# Nanobody changes against a CHRD domain-containing protein

A leucine set between an asparagine and a glycine marks one loop of the site on this target, a CHRD domain-containing protein from a Vulcanimicrobiota bacterium. The rest of the site combines strands and loops carrying histidines, small nonpolar residues and scattered charges.

Target sequence: MKLNAQNGSGENGSATLTDGNGGVTVVISLTGAPASAQPAHIHDGTCADLKGVAYALKDVVNGSSTTSVPGTTVAALMAKPYAINVHESAANLGKYVACGELTASSSM

The binder is a nanobody (VHH) of 120 residues.

Starting design: ELQLVESGGGLVQAGGSLTVSCAASGDISNVLLMGWSRQAPGKERELVAEILDGSYTTYADTVKGRFTISRDNAKNTLYLQMNSLKPEDTAMYYCAALEKGGPYGGGQHWGQGTQVTVSG

This is the structural model for those sequences.
């Protein structure tokens, strides 16, 4: 799935979700990202209407993050609107830098 | 007018326990995320724990297994139970909330903080 830059961040890329033993592996890859850690979450809702945090992801560091999310499946994550959102920093969670909707890849 | 007020900080011996609280008042209907951050002297502020709606929690690696975040939705109060405290946990602890904004961002709110000092 694609992750599109927000707020002129220049951070674009993708996320890959793969079913595994009792969970989902989420791999984020961004270009244009800084060396500093950027918090990431799976939120309920869409990029235009971002709602509460559903799952935490590992901070994006140098444009990379790999998270094992227990207790779910790719099918469950596709069953309703979810979005992966990357925040600028722990000190500025209110500035979004990259976002993508999980269901967008299934509508092709 | 979201307001956050922390309390419960203090001096505690290494290996001890302490609970800090955050009372939220005002309109919380647009809050996407609540959590605790801390700032030790001479260091950058770091995220400690996050919670939404009492069922989802995350923790910084440095506090996993020792700290527990919880929320009483009836009182709009956020708690951080800190166990097995270490001198490096000494910091000002801030309650934070992220409000829903436009499609490009939201508003972040901080309380005044509560000091936790771990001697040992």
């Amino acid at each position: 799935m694609k992750l599109n830059a927000q707020n002129g961040s220049g951070e674009n890329g993708s996320a890959t979700l793969t079913d595994g033993n009792g969970g989902v592996t989420v791999v984020i890859s961004l270009t244009g990202a800084p060396a500093s850690a950027q918090p990431a979450h799976i939120h309920d809702g869409t990029c235009a209407d971002l709602k509460g945090v559903a799952y935490a992801l590992k901070d994006v560091v140098n444009g990379s993050s790999t998270t094992s999310v227990p207790g779910t499946t790719v099918a469950a994550l596709m069953a309703k609107p979810y979005a992966i959102n990357v925040h600028e920093s722990a000190a500025n969670l209110g500035k979004y830098v990259a976002c993508g909707e999980l269901t967008a890849s299934s509508s092709m | 007018e979201l307001q956050l007020v922390e309390s419960g900080g203090g001096l505690v011996q290494a290996g001890g326990s302490l609970t800090v609280s955050c009372a939220a008042s005002g309109d919380i209907s647009n809050v996407l995320l609540m959590g605790w951050s801390r700032q030790a002297p001479g260091k950058e502020r770091e995220l400690v724990a996050e919670i939404l709606d009492g069922s989802y929690t995350t923790y910084a690696d440095t506090v996993k297994g020792r700290f527990t975040i919880s929320r009483d939705n009836a009182k709009n109060t956020l708690y951080l139970q800190m166990n097995s405290l270490k001198p490096e946990d000494t910091a000002m602890y801030y309650c934070a909330a992220l409000e829903k904004g436009g499609p490009y961002g939201g508003g972040q709110h901080w309380g005044q903080g509560t000091q936790v000092t771990v001697s040992g």

All structures and binding effects described here are computed, not measured. Numbering runs sequentially along each chain and follows no antibody scheme. Each mutant is compared with the working design, the best so far. At first this is the starting design, which cannot be placed reliably on the target.

## G105L and G106Y

Following G105L and G106Y, the binder is predicted to bind more weakly. Two adjacent CDR3 glycines take on bulky side chains, which may limit how the loop can bend. Neither version has a dependable pose, so no contact explains the loss.

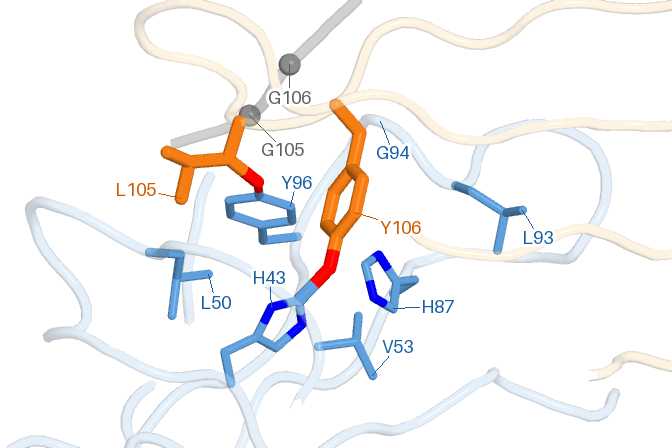
G105L and G106Y with target H87, L93, G94 and Y96, showing old side chains in gray, new ones in orange and target residues in blue. Each close-up shows one of several predicted models, with close polar atoms joined by dashes; the text goes by what most predictions agree on, which may be fewer bonds.

## L52I

The predicted grip of the L52I mutant neither tightens nor loosens appreciably. This CDR2 isoleucine rests against target V53, whereas the original leucine has no reliable placement for comparison. The two side chains share size and nonpolar character, which plausibly explains the tie. The working design keeps L52.

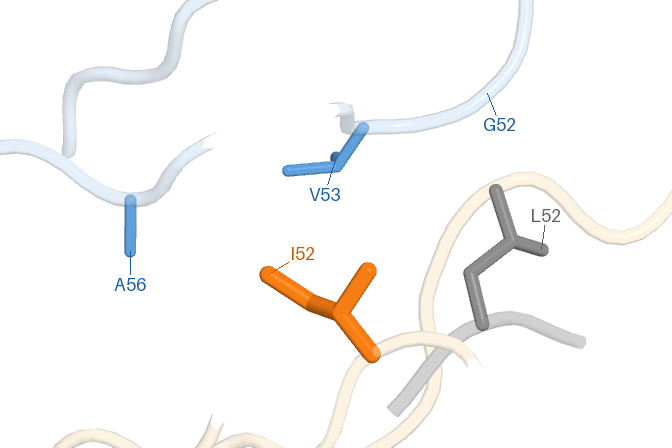
L52I with target G52, V53 and A56.

## G106V

When G106V is modeled, the complex is destabilized. The pose stays uncertain, but the cost belongs to this one CDR3 position. Glycine allows backbone angles and close approaches that a branched valine does not, and the loop may need that freedom.

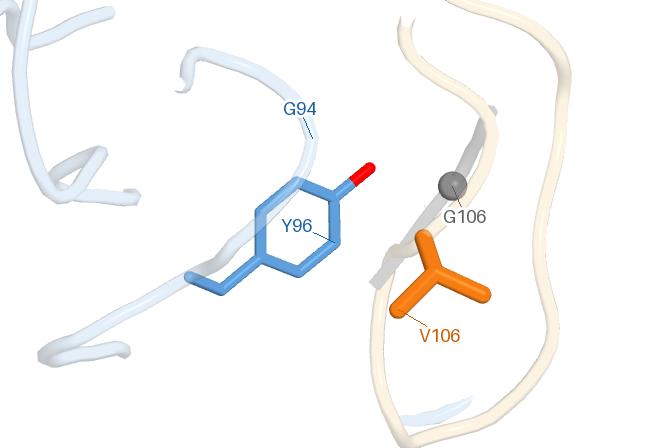
G106V with target G94 and Y96.

## Y56A and Q108W

Introduced together, Y56A and Q108W compromise the predicted affinity. CDR2 loses an aromatic ring, while CDR3 trades a flexible amide for a large indole. With no trustworthy contacts before or after, the loss cannot be assigned to either change.

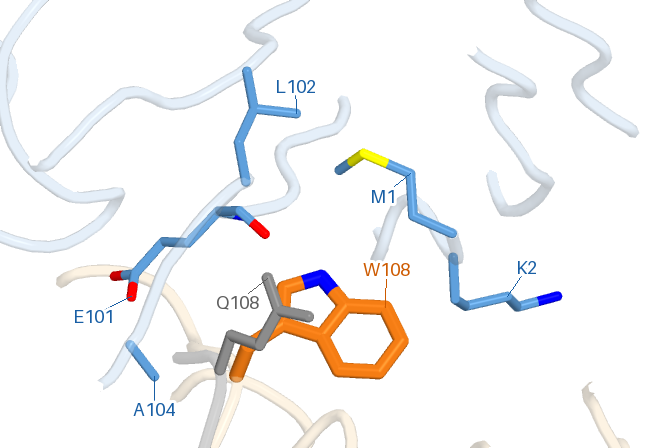
Q108W with target M1, K2, E101 and L102, the old binder laid onto the new pose.

## L32Q and G106L

Should L32Q and G106L be adopted, the target is expected to be held more weakly. A CDR1 leucine turns polar, and the CDR3 glycine again gains a side chain. The result agrees with G106V, but the binding mode is unresolved and the part played by L32Q is unknown.

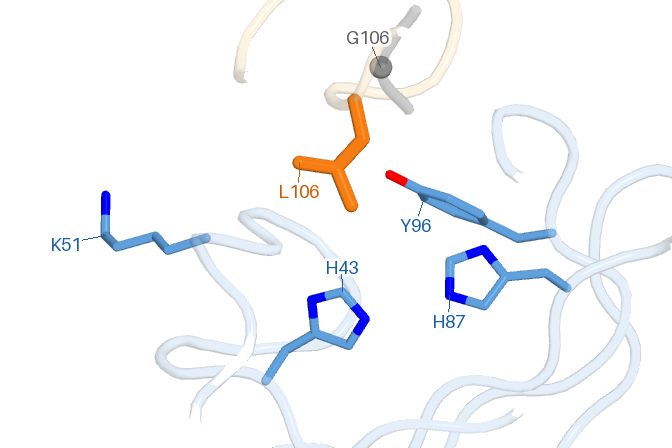
G106L with target H43, K51, H87 and Y96, the old binder superposed on the new pose.

## L98D and G106N

Following L98D and G106N, both in CDR3, computed binding is weaker. Asparagine can often stand in for glycine in a turn, while aspartate puts a charge where a nonpolar group was. Either change could be responsible, and the model is too uncertain to say which.

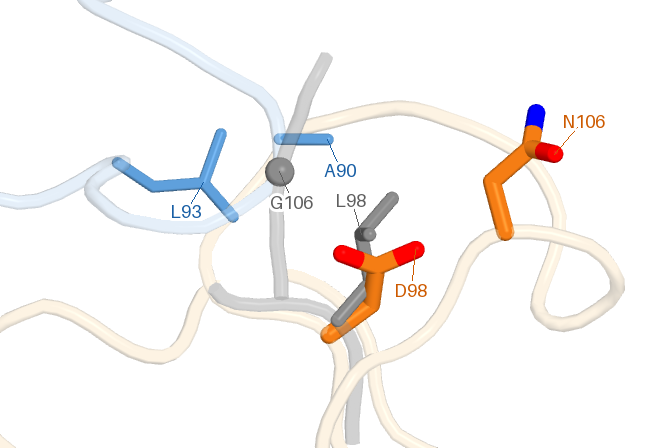
L98D and G106N with target A90 and L93, the old binder overlaid on the new pose.

## L33V and E50T

The modeled grip of the mutant carrying L33V and E50T loosens. Valine shortens a nonpolar CDR1 side chain, and threonine removes both length and charge from CDR2. Lost reach is a possible cause, though there is no settled pose to check it against.

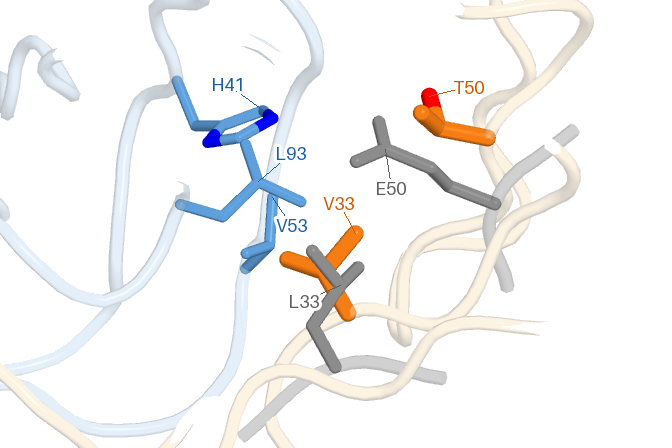
L33V and E50T with target H41, V53 and L93.

## Y104I and G106Y

Modeling Y104I with G106Y destabilizes the complex. In effect, the tyrosine moves two places along CDR3 at the expense of a glycine. The binder still finds no clear placement, and the loss of G106 might suffice to explain the result.

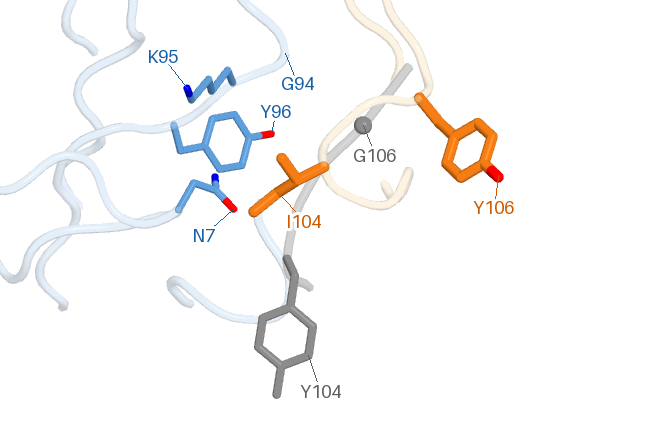
Y104I and G106Y with target N7, G94, K95 and Y96, the old binder laid onto the new pose.

## Y104Q and G106L

Introduced into the binder, Y104Q and G106L lower the computed affinity. The same CDR3 positions now receive a polar amide and an aliphatic side chain. Contacts offer no explanation, but this mutant shares with the previous one the removal of both the ring at 104 and the glycine at 106.

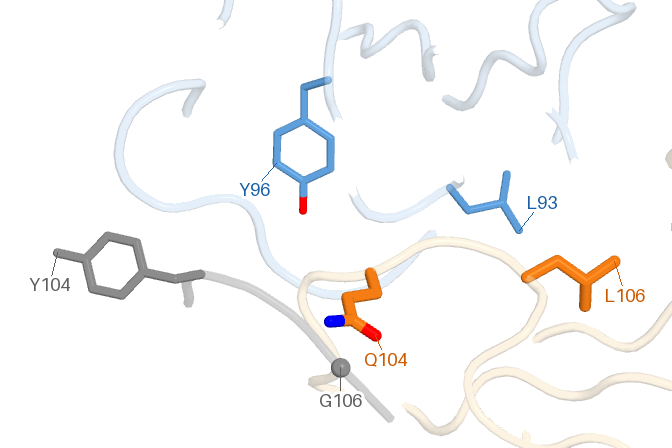
Y104Q and G106L with target L93 and Y96, the old binder superposed on the new pose.

## L98H and G105L

If L98H and G105L are adopted, a weaker hold on the target is predicted. CDR3 gains a polar ring at one position and bulk at another, and its placement remains doubtful. Both positions have so far changed only alongside others, so neither can take the blame alone.

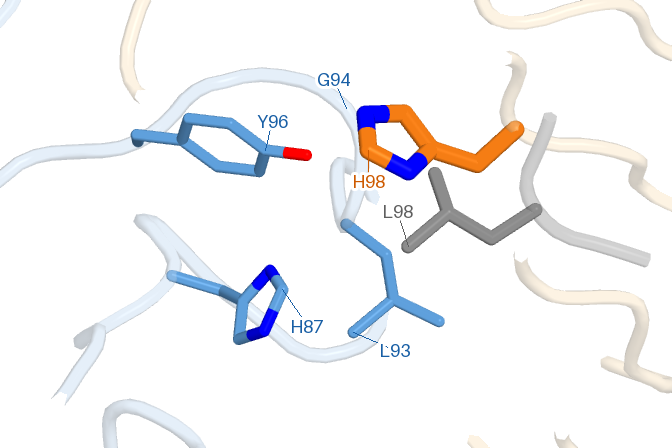
L98H with target H87, L93, G94 and Y96.

## Y104I

Following Y104I alone, the binder is expected to bind more weakly. Replacing this CDR3 tyrosine therefore carries a cost even with G106 intact. Its flat ring or its hydroxyl may supply something isoleucine lacks, although no reliable structure shows what.

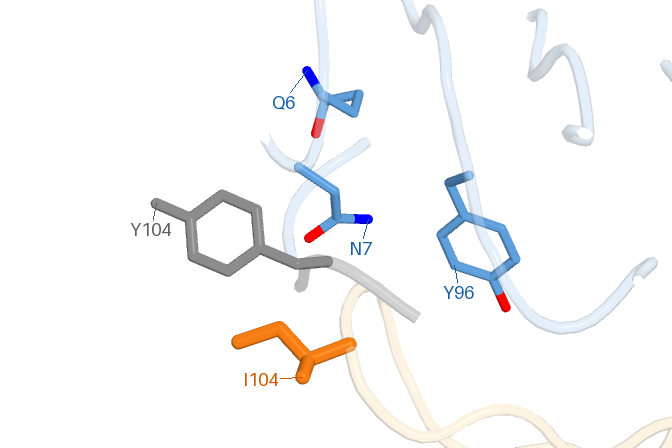
Y104I with target Q6, N7 and Y96.

## L33N and K100N

With L33N and K100N, the predicted grip on the target loosens. Short, neutral amides replace a hydrophobic side chain in CDR1 and a positive charge in CDR3. This could sacrifice packing or electrostatic attraction, but the pose is too ill-defined to tell.

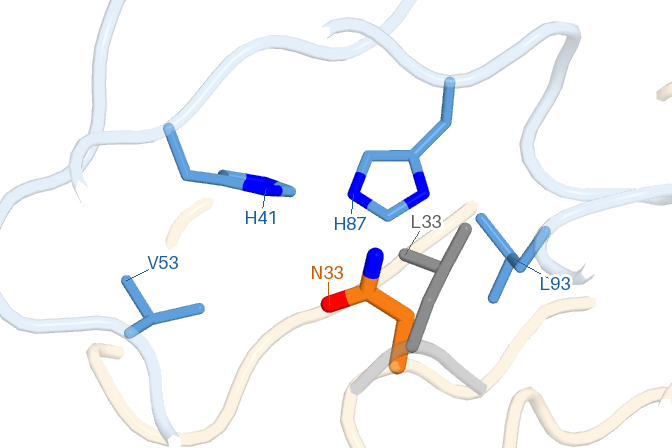
L33N with target H41, V53, H87 and L93, the old binder overlaid on the new pose.

## L52Q and Y104H

When L52Q and Y104H are modeled, the complex is less stable. Glutamine gives up the nonpolar character that isoleucine preserves in CDR2, and histidine offers CDR3 a smaller, more polar ring. Both are plausible costs, with no firm contacts to separate them.

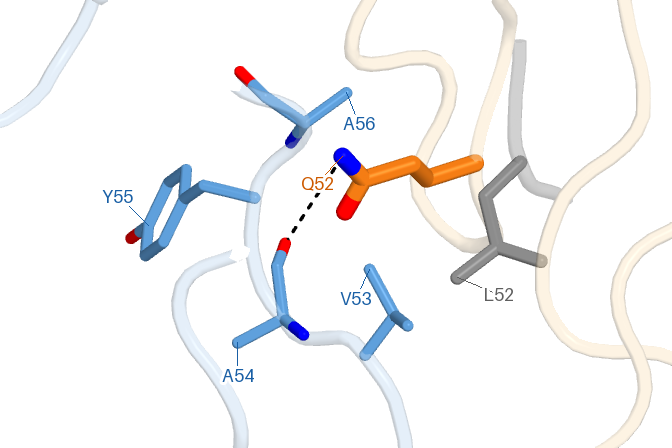
L52Q with target V53, A54, Y55 and A56, the old binder laid onto the new pose.

## Q108F

Introduced by itself, Q108F gives a poorer predicted affinity. Phenylalanine makes this CDR3 side chain larger and removes its ability to form hydrogen bonds. Taken with the mutant containing Q108W, this suggests that a large hydrophobic ring is a poor fit, though neither has a credible pose.

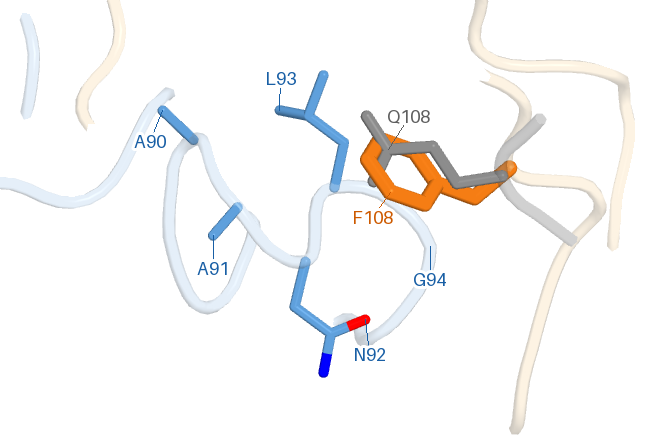
Q108F with target A90, A91, N92, L93 and G94.

## Y56F and L98Y

Should Y56F and L98Y be adopted, the target is predicted to be held less tightly. One change removes a hydroxyl from CDR2, and the other puts a broad ring in place of a CDR3 leucine. The uncertain pose leaves the cause open. The working design is still the starting sequence.

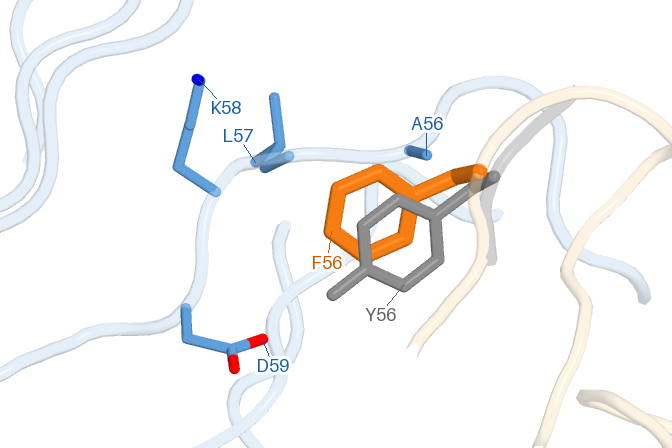
Y56F with target A56, L57, K58 and D59, the old binder superposed on the new pose.

## D53V

Following D53V, the binder is predicted to bind more strongly. The aspartate version has no dependable pose, but the new CDR2 valine lies against target G52 and V53. A main-chain hydrogen bond also joins binder V53 to target V53.

Glycine and valine offer a carboxylate no charged partner, so an aspartate here would probably shed water for little return. Valine suits that nonpolar surface, and its preference for an extended backbone may help align the hydrogen bond. D53V enters the working design.

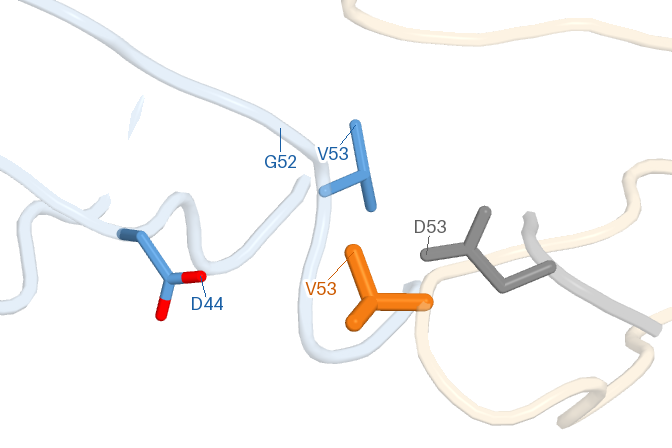
D53V with target D44, G52 and V53, the old binder overlaid on the new pose.

## A96L and Q108H

The computed grip of the mutant carrying A96L and Q108H tightens greatly. The changes sit at opposite ends of CDR3 and converge on target L93. Binder A96 makes no lasting contact, whereas the longer leucine reaches that residue. Binder Q108 already touches target L93 and hydrogen bonds to its backbone. Histidine keeps both interactions and adds packing against target A91 and N92.

Elsewhere, binder framework residue R45 meets target A90, and binder Y104 moves from target C47 and A48 to N7 and K95. Fuller enclosure of the target leucine and its loop is a likely source of the gain, with histidine offering a ring that, unlike phenylalanine, can still donate a hydrogen bond. Neither change is tested alone, and both are carried forward.

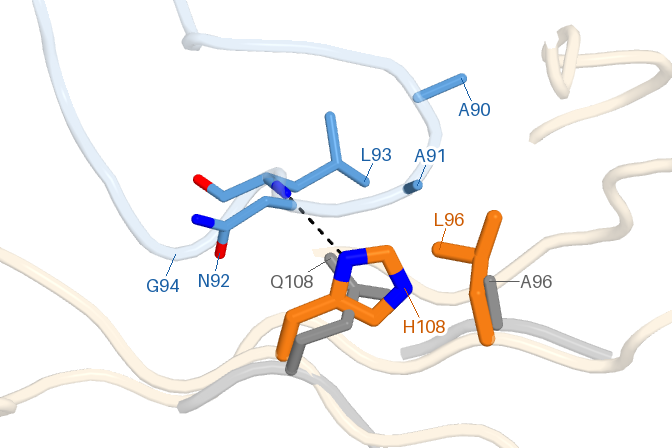
A96L and Q108H with target A90, A91, N92, L93 and G94.

## L52F and V53D

When L52F and V53D are modeled, the complex is severely destabilized. In CDR2, phenylalanine retains the leucine's contact with target V53 but exchanges target Y55 for A56. The restored aspartate holds no stable contact, losing both the packing against target G52 and V53 and the main-chain hydrogen bond. Binder L32 also shifts from target L50 to G52.

The earlier D53V result makes the aspartate the likelier cause, although the larger ring may contribute. The working design keeps L52 and V53.

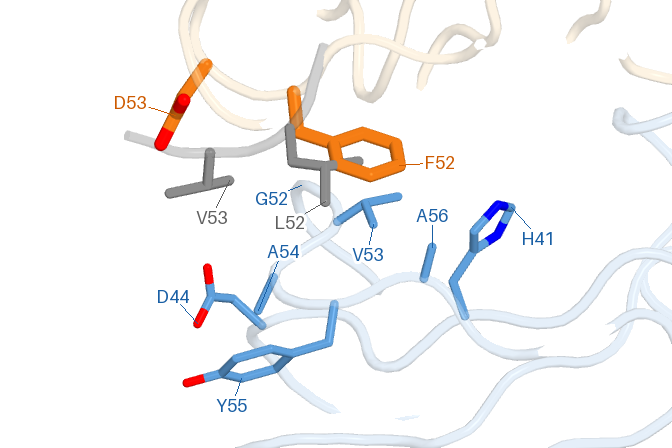
L52F and V53D with target G52, V53, Y55 and A56.

## G105F and G107L

Introduced into CDR3, G105F and G107L improve the predicted affinity. Direct contacts do little to explain this. Binder G105 only grazes target N7, G94 and Y96, and phenylalanine just brushes the latter two. Position 107 has marginal contact with target G94 both before and after.

The clearer difference is at binder Y104, which returns to target C47 and A48, giving up its packing on target N7 and K95 and a main-chain hydrogen bond with target Y96. Replacing the glycines on either side of G106 may restrict the loop to a useful shape, but that is an inference, and the credit belongs to the pair. Both changes are kept.

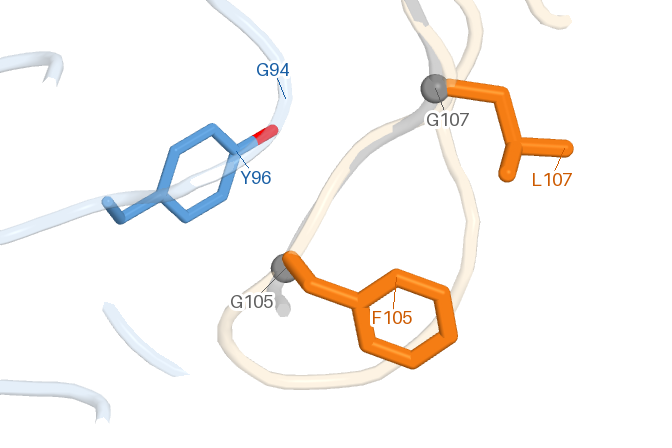
G105F and G107L with target G94 and Y96.

## The resulting design

The best design overall carries D53V, A96L, G105F, G107L and Q108H. It is predicted to bind far better than the starting design, and its interface is modeled with confidence.

Final sequence: ELQLVESGGGLVQAGGSLTVSCAASGDISNVLLMGWSRQAPGKERELVAEILVGSYTTYADTVKGRFTISRDNAKNTLYLQMNSLKPEDTAMYYCLALEKGGPYFGLHHWGQGTQVTVSG

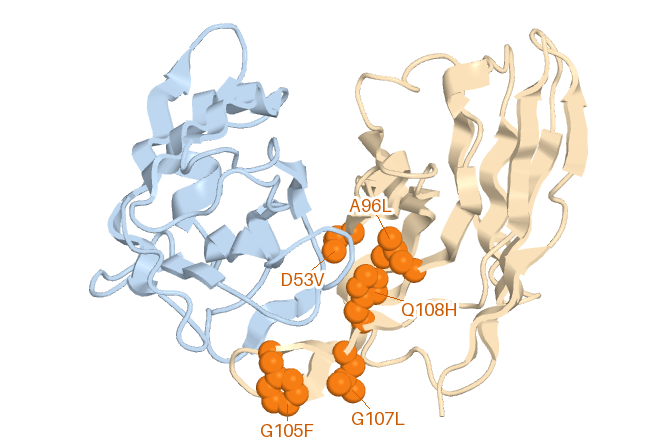
The whole final complex, with the target in pale blue, the binder in pale orange and the side chains that differ from the start as orange spheres.

## What this target wants from a binder

The predictions favor nonpolar cover for two patches. The first centers on target L93, which is surrounded by binder L47, L96, L98 and H108. Leucine at 96 is favored together with histidine at 108, whose compact polar ring hydrogen bonds to the backbone of target A91 and L93. The second centers on target V53. Binder L33, L52 and V53 pack against it, while binder L32 and V53 pair with its backbone. Aliphatic side chains suit this patch, and isoleucine does about as well as leucine at binder position 52 in the starting background.

Polar contacts complete the modeled interface. Binder E50 hydrogen bonds to target H41, and binder D61 and K100 form salt bridges with target K58 and D49, respectively, though none is tested in isolation. In CDR3, the predictions favor tyrosine at 104, the pair F105 and L107, and glycine at 106, whose backbone bonds to that of target G94.

They disfavor aspartate at binder position 53, a large hydrophobic ring at 108, and every mutant that replaces Y104 or G106. The last two warnings come from uncertain poses and mostly paired changes, so they are best supported for Q108F, Y104I and G106V, each of which weakens predicted binding on its own.